# Recognition of a DUF3052 protein by a helical minibinder

A lysine near the C terminus of the target, a DUF3052 domain-containing protein, lies cradled among mostly acidic side chains of a 94-residue minibinder. Every structure and binding outcome described here is computed, and none is measured.

Target sequence: MSKPLYLKMGIKEGCKVAVIHPPEDFATFFSNVPFEITWSEDPSEANLVHFFPKNISNLEEKLFVLQDQIDKEGMIWVSWFKKASKIPTDIDEDIIRDTALNLKLVDVKVCSVSDQYSALKLVIRKHLR

Starting binder: GEEEEEEEDEEEIEEEQRKVIKFLYKQMRKLLKLKKKKKGASKKEKKEIKAKERYTMRSFARALEWFIELYGEDESNKKVIKKFLKFEKKFESQ

Computed backbone of the complex, before any changes:
């Protein structure tokens, strides 16, 4: 059996999760969670931010802000459309990684979110935490 | 326990350094490729290539600034930092 998404993303009981630009089917990603996820509208109060960038400009602008908003020990998962989804996008893993490396962030791992989305986990560099 | 946590932190820092060094080399190779491509390009293509060069150089310079700030006191990085700084100065002088 495949590992449920919340485990892959490191969502634990008591974790506060903020979501930016969630897709319409977002709620379906977390059907197997054995506890209630605490949702937050403020990234500065979240342990984990799940971000769905609209385009490259949105990706760059939002990550620039998020790197200073999120808790130093928190994480940012950035999602993009898989090539298999065949949905047009100018965002891929390399662009997200490059954007992070131009900031004080670093990529640590990738996971599948759904049939249509992958996500890349970003964290603040260890020296700054 | 505590020894495992410290070892994981050191591995994490080494992994980060390696990723940033790889990124800096990637930007260097991109800049060299753009410079070569520019020599054979039309005036319209040269304008587009120059825009990509400016963006890529800015990306390189910022990533290098962070790399020096975060990892510059590590003696093992002295040679690579000198290489990146020399490249930056040489490329900007053209």

That lysine is Lys126. The binder's first helix runs from it past target Asp107 to Asp98, while the second spans target Glu60, Asn102 and His127. Each variant edits the binder and is compared with the reference, the best design so far.

## 1. Binder positions 12, 23 and 62

With E12D, F23L and R62K, the binder is predicted to hold the target less firmly. The shorter binder Asp12 loses target Lys126 and the salt bridge to Arg129. Binder Leu23 still meets target Asp98 and Leu101 but, unlike phenylalanine, misses Asn102. The pose also shifts, so reduced reach is only a plausible cause.

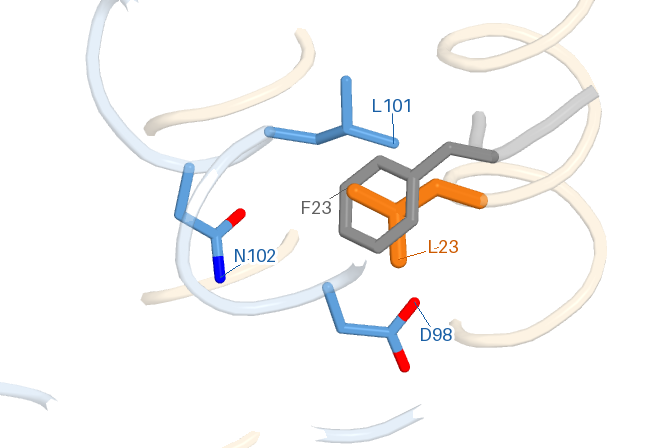
F23L beside target Asp98, Leu101 and Asn102, with the old side chain gray, the new orange and the target's residues blue. Each close-up shows one of several predicted models, with close polar atoms joined by dashes; a bond that most other predictions lack is treated as absent in the text.

## 2. Binder positions 16, 66 and 70

The predicted affinity with E16K, W66F and L70F trails far behind that of the reference, and no reliable complex emerges. In the reference, binder Glu16 hydrogen-bonds to the backbone of target Lys126 and pairs with Arg129. Lysine probably repels this basic stretch, though the phenylalanines may share the blame.

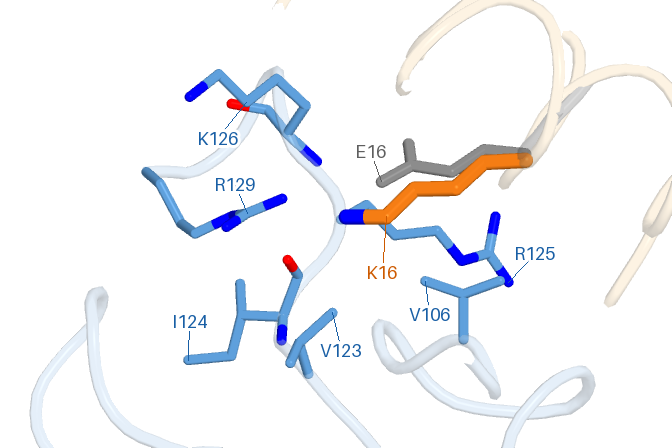
E16K laid onto the earlier pose, near target Arg125, Lys126 and Arg129.

## 3. Binder positions 12, 16 and 63

E12R, E16N and A63Q are computed to be strongly destabilizing for binding. The binder's placement becomes uncertain. Both glutamates that pair with target Arg129 are gone, again suggesting that this region prefers an acidic partner.

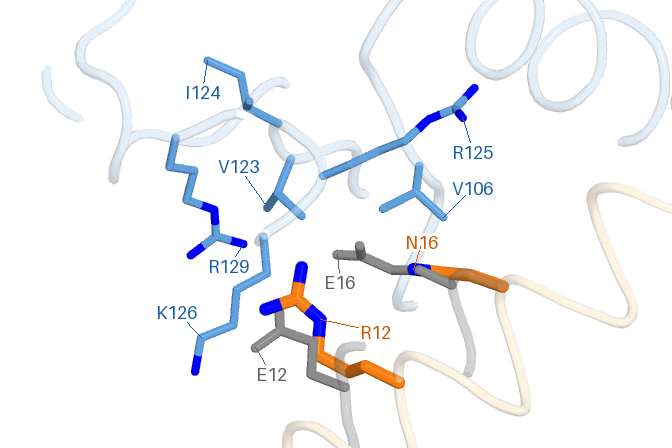
E16N and E12R near target Lys126 and Arg129.

## 4. Binder positions 55, 59 and 66

In the model, Y55F, S59H and W66F seem to hurt. Binder Phe55 lacks the hydroxyl that bonds to target Glu60. Binder His59 takes over that partner but gives up serine's hydrogen bond to target Asn102, while Phe66 exchanges target Leu128 for Leu103. The costs cannot be separated.

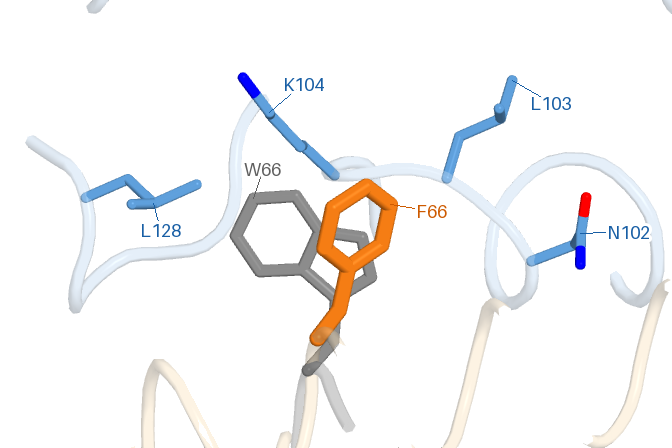
W66F beside target Leu103, Lys104 and Leu128.

## 5. Binder positions 17, 52 and 88

The predicted effect of Q17M, K52E and E88K is roughly neutral for binding. None of these positions steadily touches the target before or after, which may explain why even charge reversals are tolerated. The starting design remains the reference.

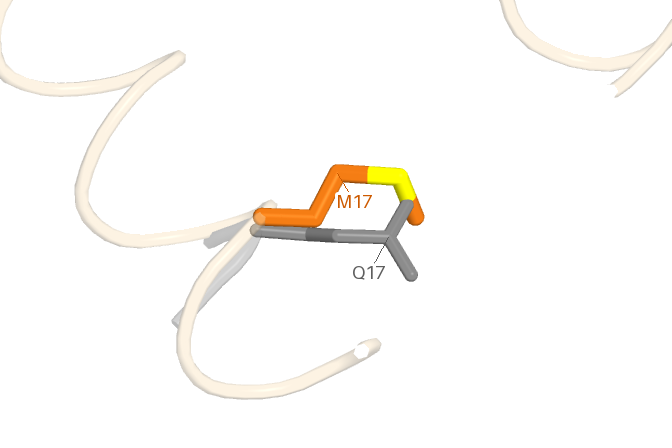
Q17M, with no target residue close enough to draw.

## 6. Binder positions 66, 70 and 75

The W66N, L70E and E75P variant is predicted to bind better, and becomes the reference. Binder Glu70 forms a salt bridge with target Arg125 while staying against His127 and Leu128. Binder Asn66 surrenders tryptophan's packing on target Lys104 and Leu128, and binder Pro75 makes no lasting contact.

Elsewhere, binder Lys19 gains a salt bridge to target Asp107, and binder Ser59 a backbone hydrogen bond to target Asn102. Losing the bulky ring may let the helices settle, but no edit is tested alone.

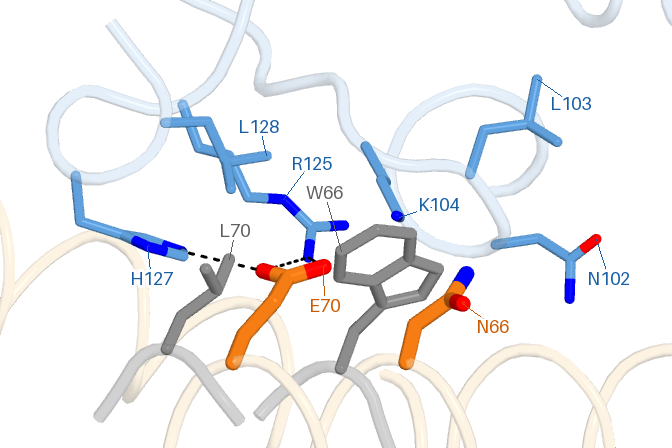
L70E and W66N near target Asn102, Lys104, Arg125 and His127.

## 7. Binder positions 20 and 26

With V20I and K26M, the binder is expected to hold the target far less firmly. No dependable pose is found. Methionine cannot replace the salt bridge from binder Lys26 to target Asp98, and isoleucine may fit poorly where binder Val20 just grazes target Leu101 and Arg125.

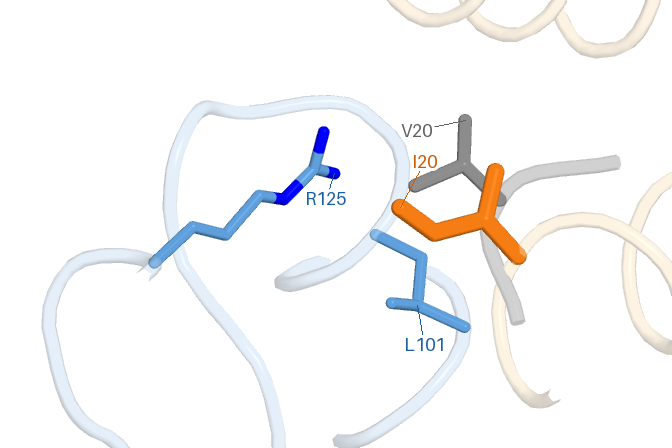
V20I beside target Leu101 and Arg125.

## 8. Binder positions 55, 59 and 71

The computed affinity with Y55N, S59T and Y71Q falls far below that of the reference. Binder Asn55 and Gln71, both shorter than tyrosine, lose target Glu60 and His127 respectively. Binder Thr59 keeps a hydroxyl but no longer hydrogen-bonds to target Asn102. The second helix appears to loosen across the site.

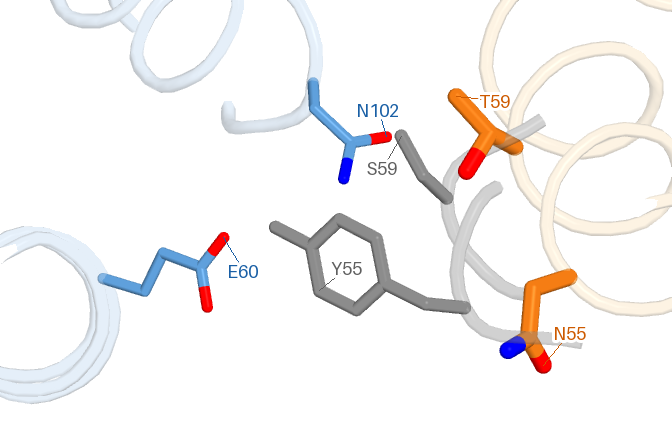
S59T and Y55N near target Glu60 and Asn102.

## 9. Binder positions 26, 60 and 69

K26N, F60Y and E69L are predicted to be strongly destabilizing for binding. Binder Asn26 loses both the packing and the salt bridge at target Asp98, while binder Tyr60 and Leu69 find no steady partner. As in variant 7, the missing lysine is a likely contributor.

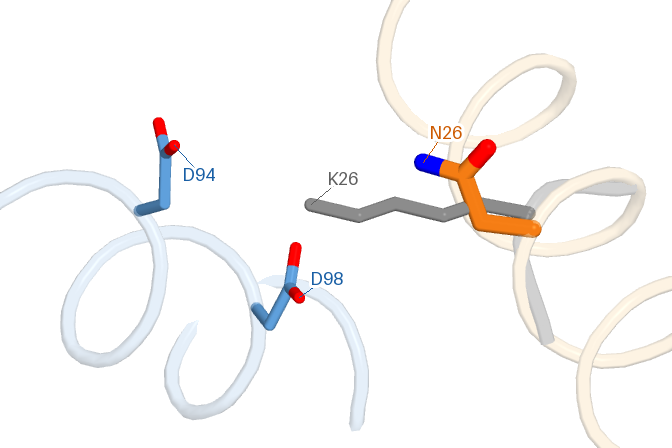
K26N near target Asp94 and Asp98.

## 10. Binder positions 19, 59 and 69

K19E, S59D and E69D seem to hurt predicted binding greatly, leaving no credible complex. Binder Lys19 in the reference engages both the backbone and the carboxylate of target Asp107. Glutamate cannot donate that hydrogen bond and probably repels the acid. Binder Asp59 may likewise be unwelcome near target Glu60.

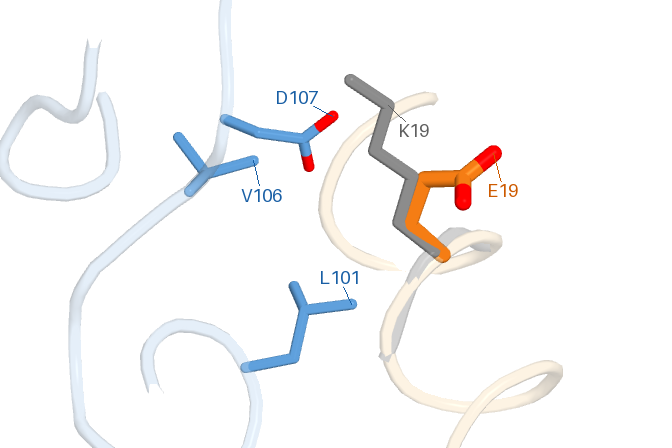
K19E laid onto the earlier pose, near target Leu101, Val106 and Asp107.

## 11. Binder positions 13, 19 and 66

The modelled effect of I13S, K19R and N66S is highly unfavorable for binding, and the pose is unresolved. Serine lacks the hydrocarbon bulk that binder Ile13 rests on target Lys126 and His127. Binder Arg19 preserves the charge, so either its broader head suits target Asp107 poorly or the other edits cause the loss.

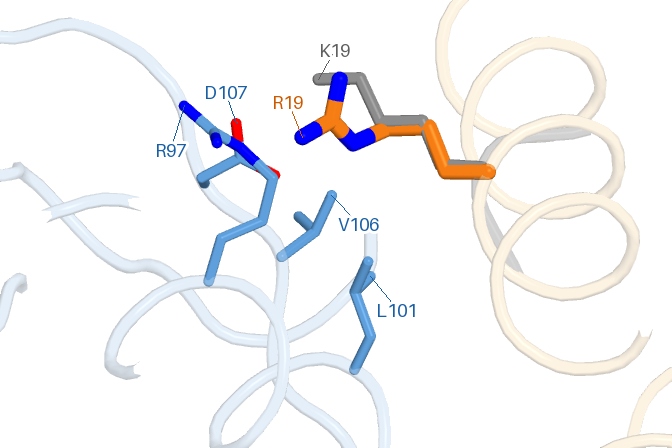
K19R laid onto the earlier pose, near target Arg97, Leu101 and Asp107.

## 12. Binder positions 55 and 59

The Y55K and S59W variant is computed to bind better, and both edits are carried forward. Binder Lys55 replaces tyrosine's hydrogen bond to target Glu60 with a salt bridge. Binder Trp59 gives up serine's hydrogen bonds but spreads across target Glu60, Asp98, Thr99 and Asn102, and binder Arg62 now rests on target Leu103.

Even polar residues offer carbon surfaces for packing. The broad indole may cover enough of them to repay the lost bonds, although the new charge pair could also account for the gain.

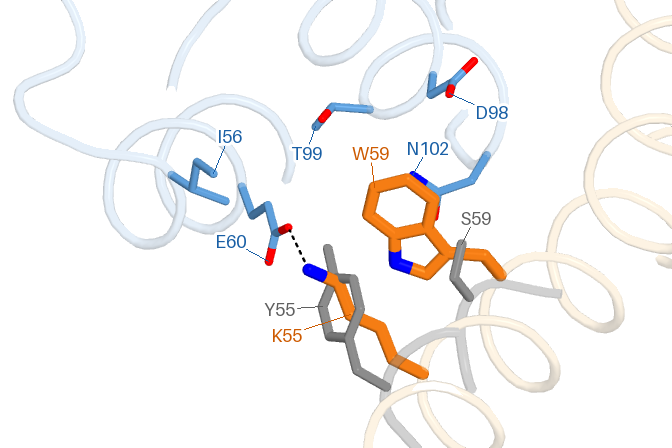
S59W and Y55K beside target Glu60, Asp98, Thr99 and Asn102.

## 13. Binder positions 19, 20 and 27

With K19N, V20D and Q27H, the binder's predicted hold is far weaker, and it cannot be placed with confidence. Binder Asn19 lacks lysine's charge and reach toward target Asp107. Binder Asp20 puts a carboxylate where valine lies against target Arg125, and the cost of shedding its water may outweigh any attraction.

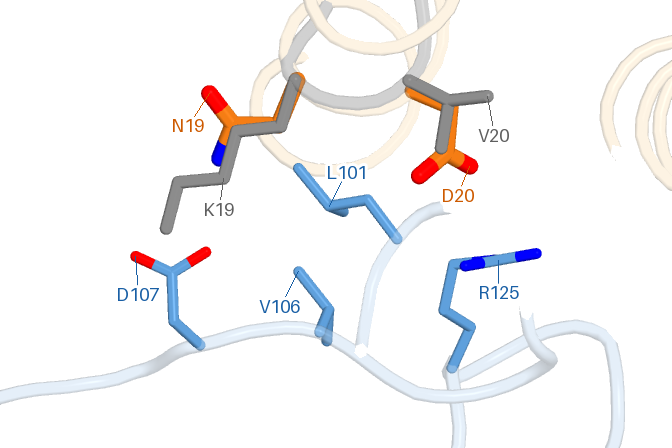
K19N and V20D laid onto the earlier pose, near target Leu101, Asp107 and Arg125.

## 14. Binder positions 6, 46 and 70

The predicted affinity with E6S, K46L and E70L exceeds that of the reference, and all three edits are kept. The restored binder Leu70 trades the salt bridge for packing along target Arg125, His127 and Leu128. Binder Glu16 gains a salt bridge to target Arg129, and binder Asn66 and Glu69 engage target Lys104. Binder Ser6 and Leu46 have no steady partners.

Both removing and restoring Leu70 thus accompany a gain. Its value may depend on its neighbors, or the companion edits may be responsible.

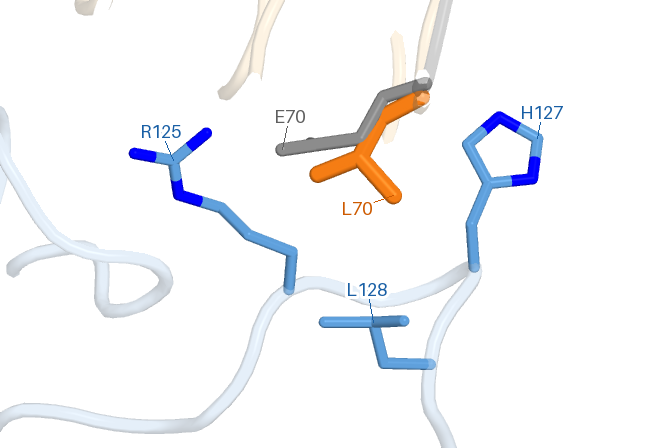
E70L beside target Arg125, His127 and Leu128.

## 15. Binder positions 19 and 62

K19I and R62Y are modelled as strongly destabilizing for binding. Binder Ile19 lies against target Leu101, and binder Tyr62 against target Phe64 and Leu103, but the old side chains' hydrogen bonds to target Asp107 and Asn102 disappear. Binder Glu16 also loses target Val106 and Arg129. The added nonpolar contact apparently fails to compensate.

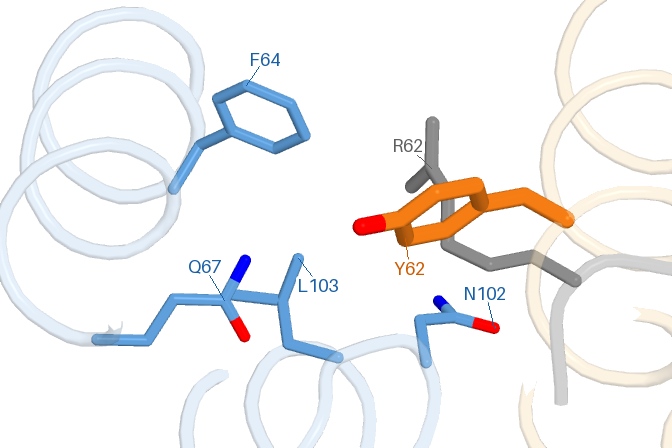
R62Y near target Phe64, Asn102 and Leu103.

## 16. Binder positions 10, 12 and 73

E10K, E12I and E73V seem to do little to predicted binding, and the reference stands. Binder Ile12 still leans on target Lys126, while the other edited positions stay off the interface. Target Arg129 loses its salt bridges to binder positions 12 and 16, suggesting that these pairs are more dispensable than variants 1 and 3 imply.

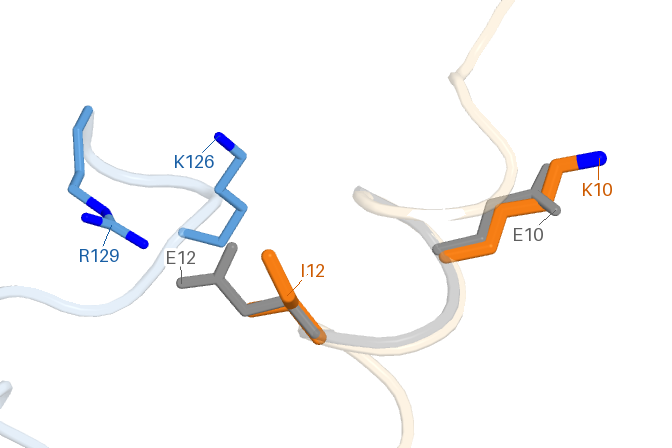
E12I and E10K with target Lys126 and Arg129.

## 17. Binder positions 12, 20 and 37

The computed effect of E12I, V20L and K37E is highly unfavorable for binding. Binder Leu20 presses on target Arg125, binder Ile12 only brushes target Lys126, and binder Arg62 loses its hydrogen bond to target Asn102 and its packing on Leu103. Since E12I is tolerated in variant 16 and position 37 makes no steady contact, extra bulk at position 20 is the leading suspect.

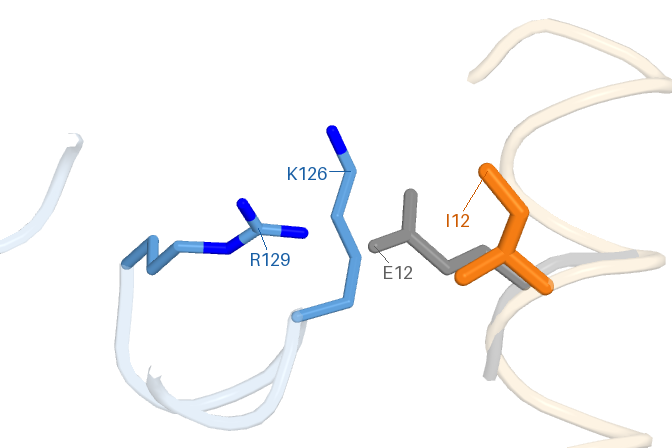
E12I near target Lys126 and Arg129.

## What the target asks of a binder

Variant 14 is the best design, with a confidently modelled interface and far better predicted binding than the start. It carries E6S, K46L, Y55K, S59W, W66N and E75P.

Final binder: GEEEESEEDEEEIEEEQRKVIKFLYKQMRKLLKLKKKKKGASKKELKEIKAKERKTMRWFARALENFIELYGEDPSNKKVIKKFLKFEKKFESQ

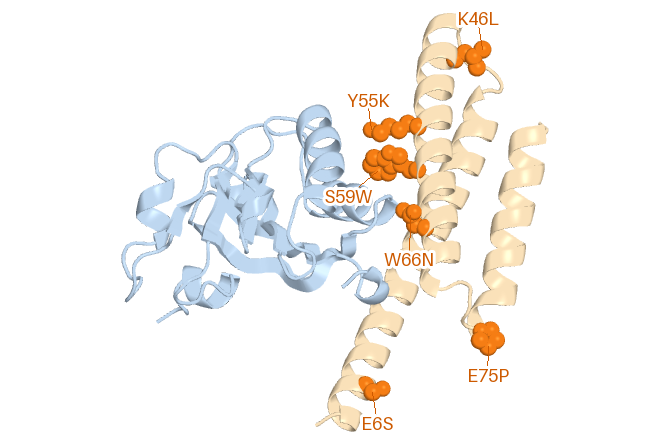
The final complex, with the target pale blue, the binder pale orange and side chains that differ from the start as orange spheres.

On the binder's first helix, the predictions favor Lys19 for target Asp107 and Lys26 for target Asp98, with Phe23 covering target Leu101 and Asn102 between them. They also favor nonpolar Ile13 and acidic Glu16 around target Lys126, and a compact valine at binder position 20. Position 12 can apparently forgo its charge if packing survives.

On the second helix, they favor a positive Lys55 for target Glu60, a broad aromatic Trp59 and hydrogen-bonding Arg62 at target Asn102, and Asn66 with acidic Glu69 beside target Lys104. Binder Leu70 and Tyr71 supply packing around target His127.

The predictions disfavor replacing binder Lys19 or Lys26, reversing the charge of Glu16, enlarging or charging Val20, and shortening side chains until they lose their partners. Because every variant combines edits, each of these preferences remains an inference.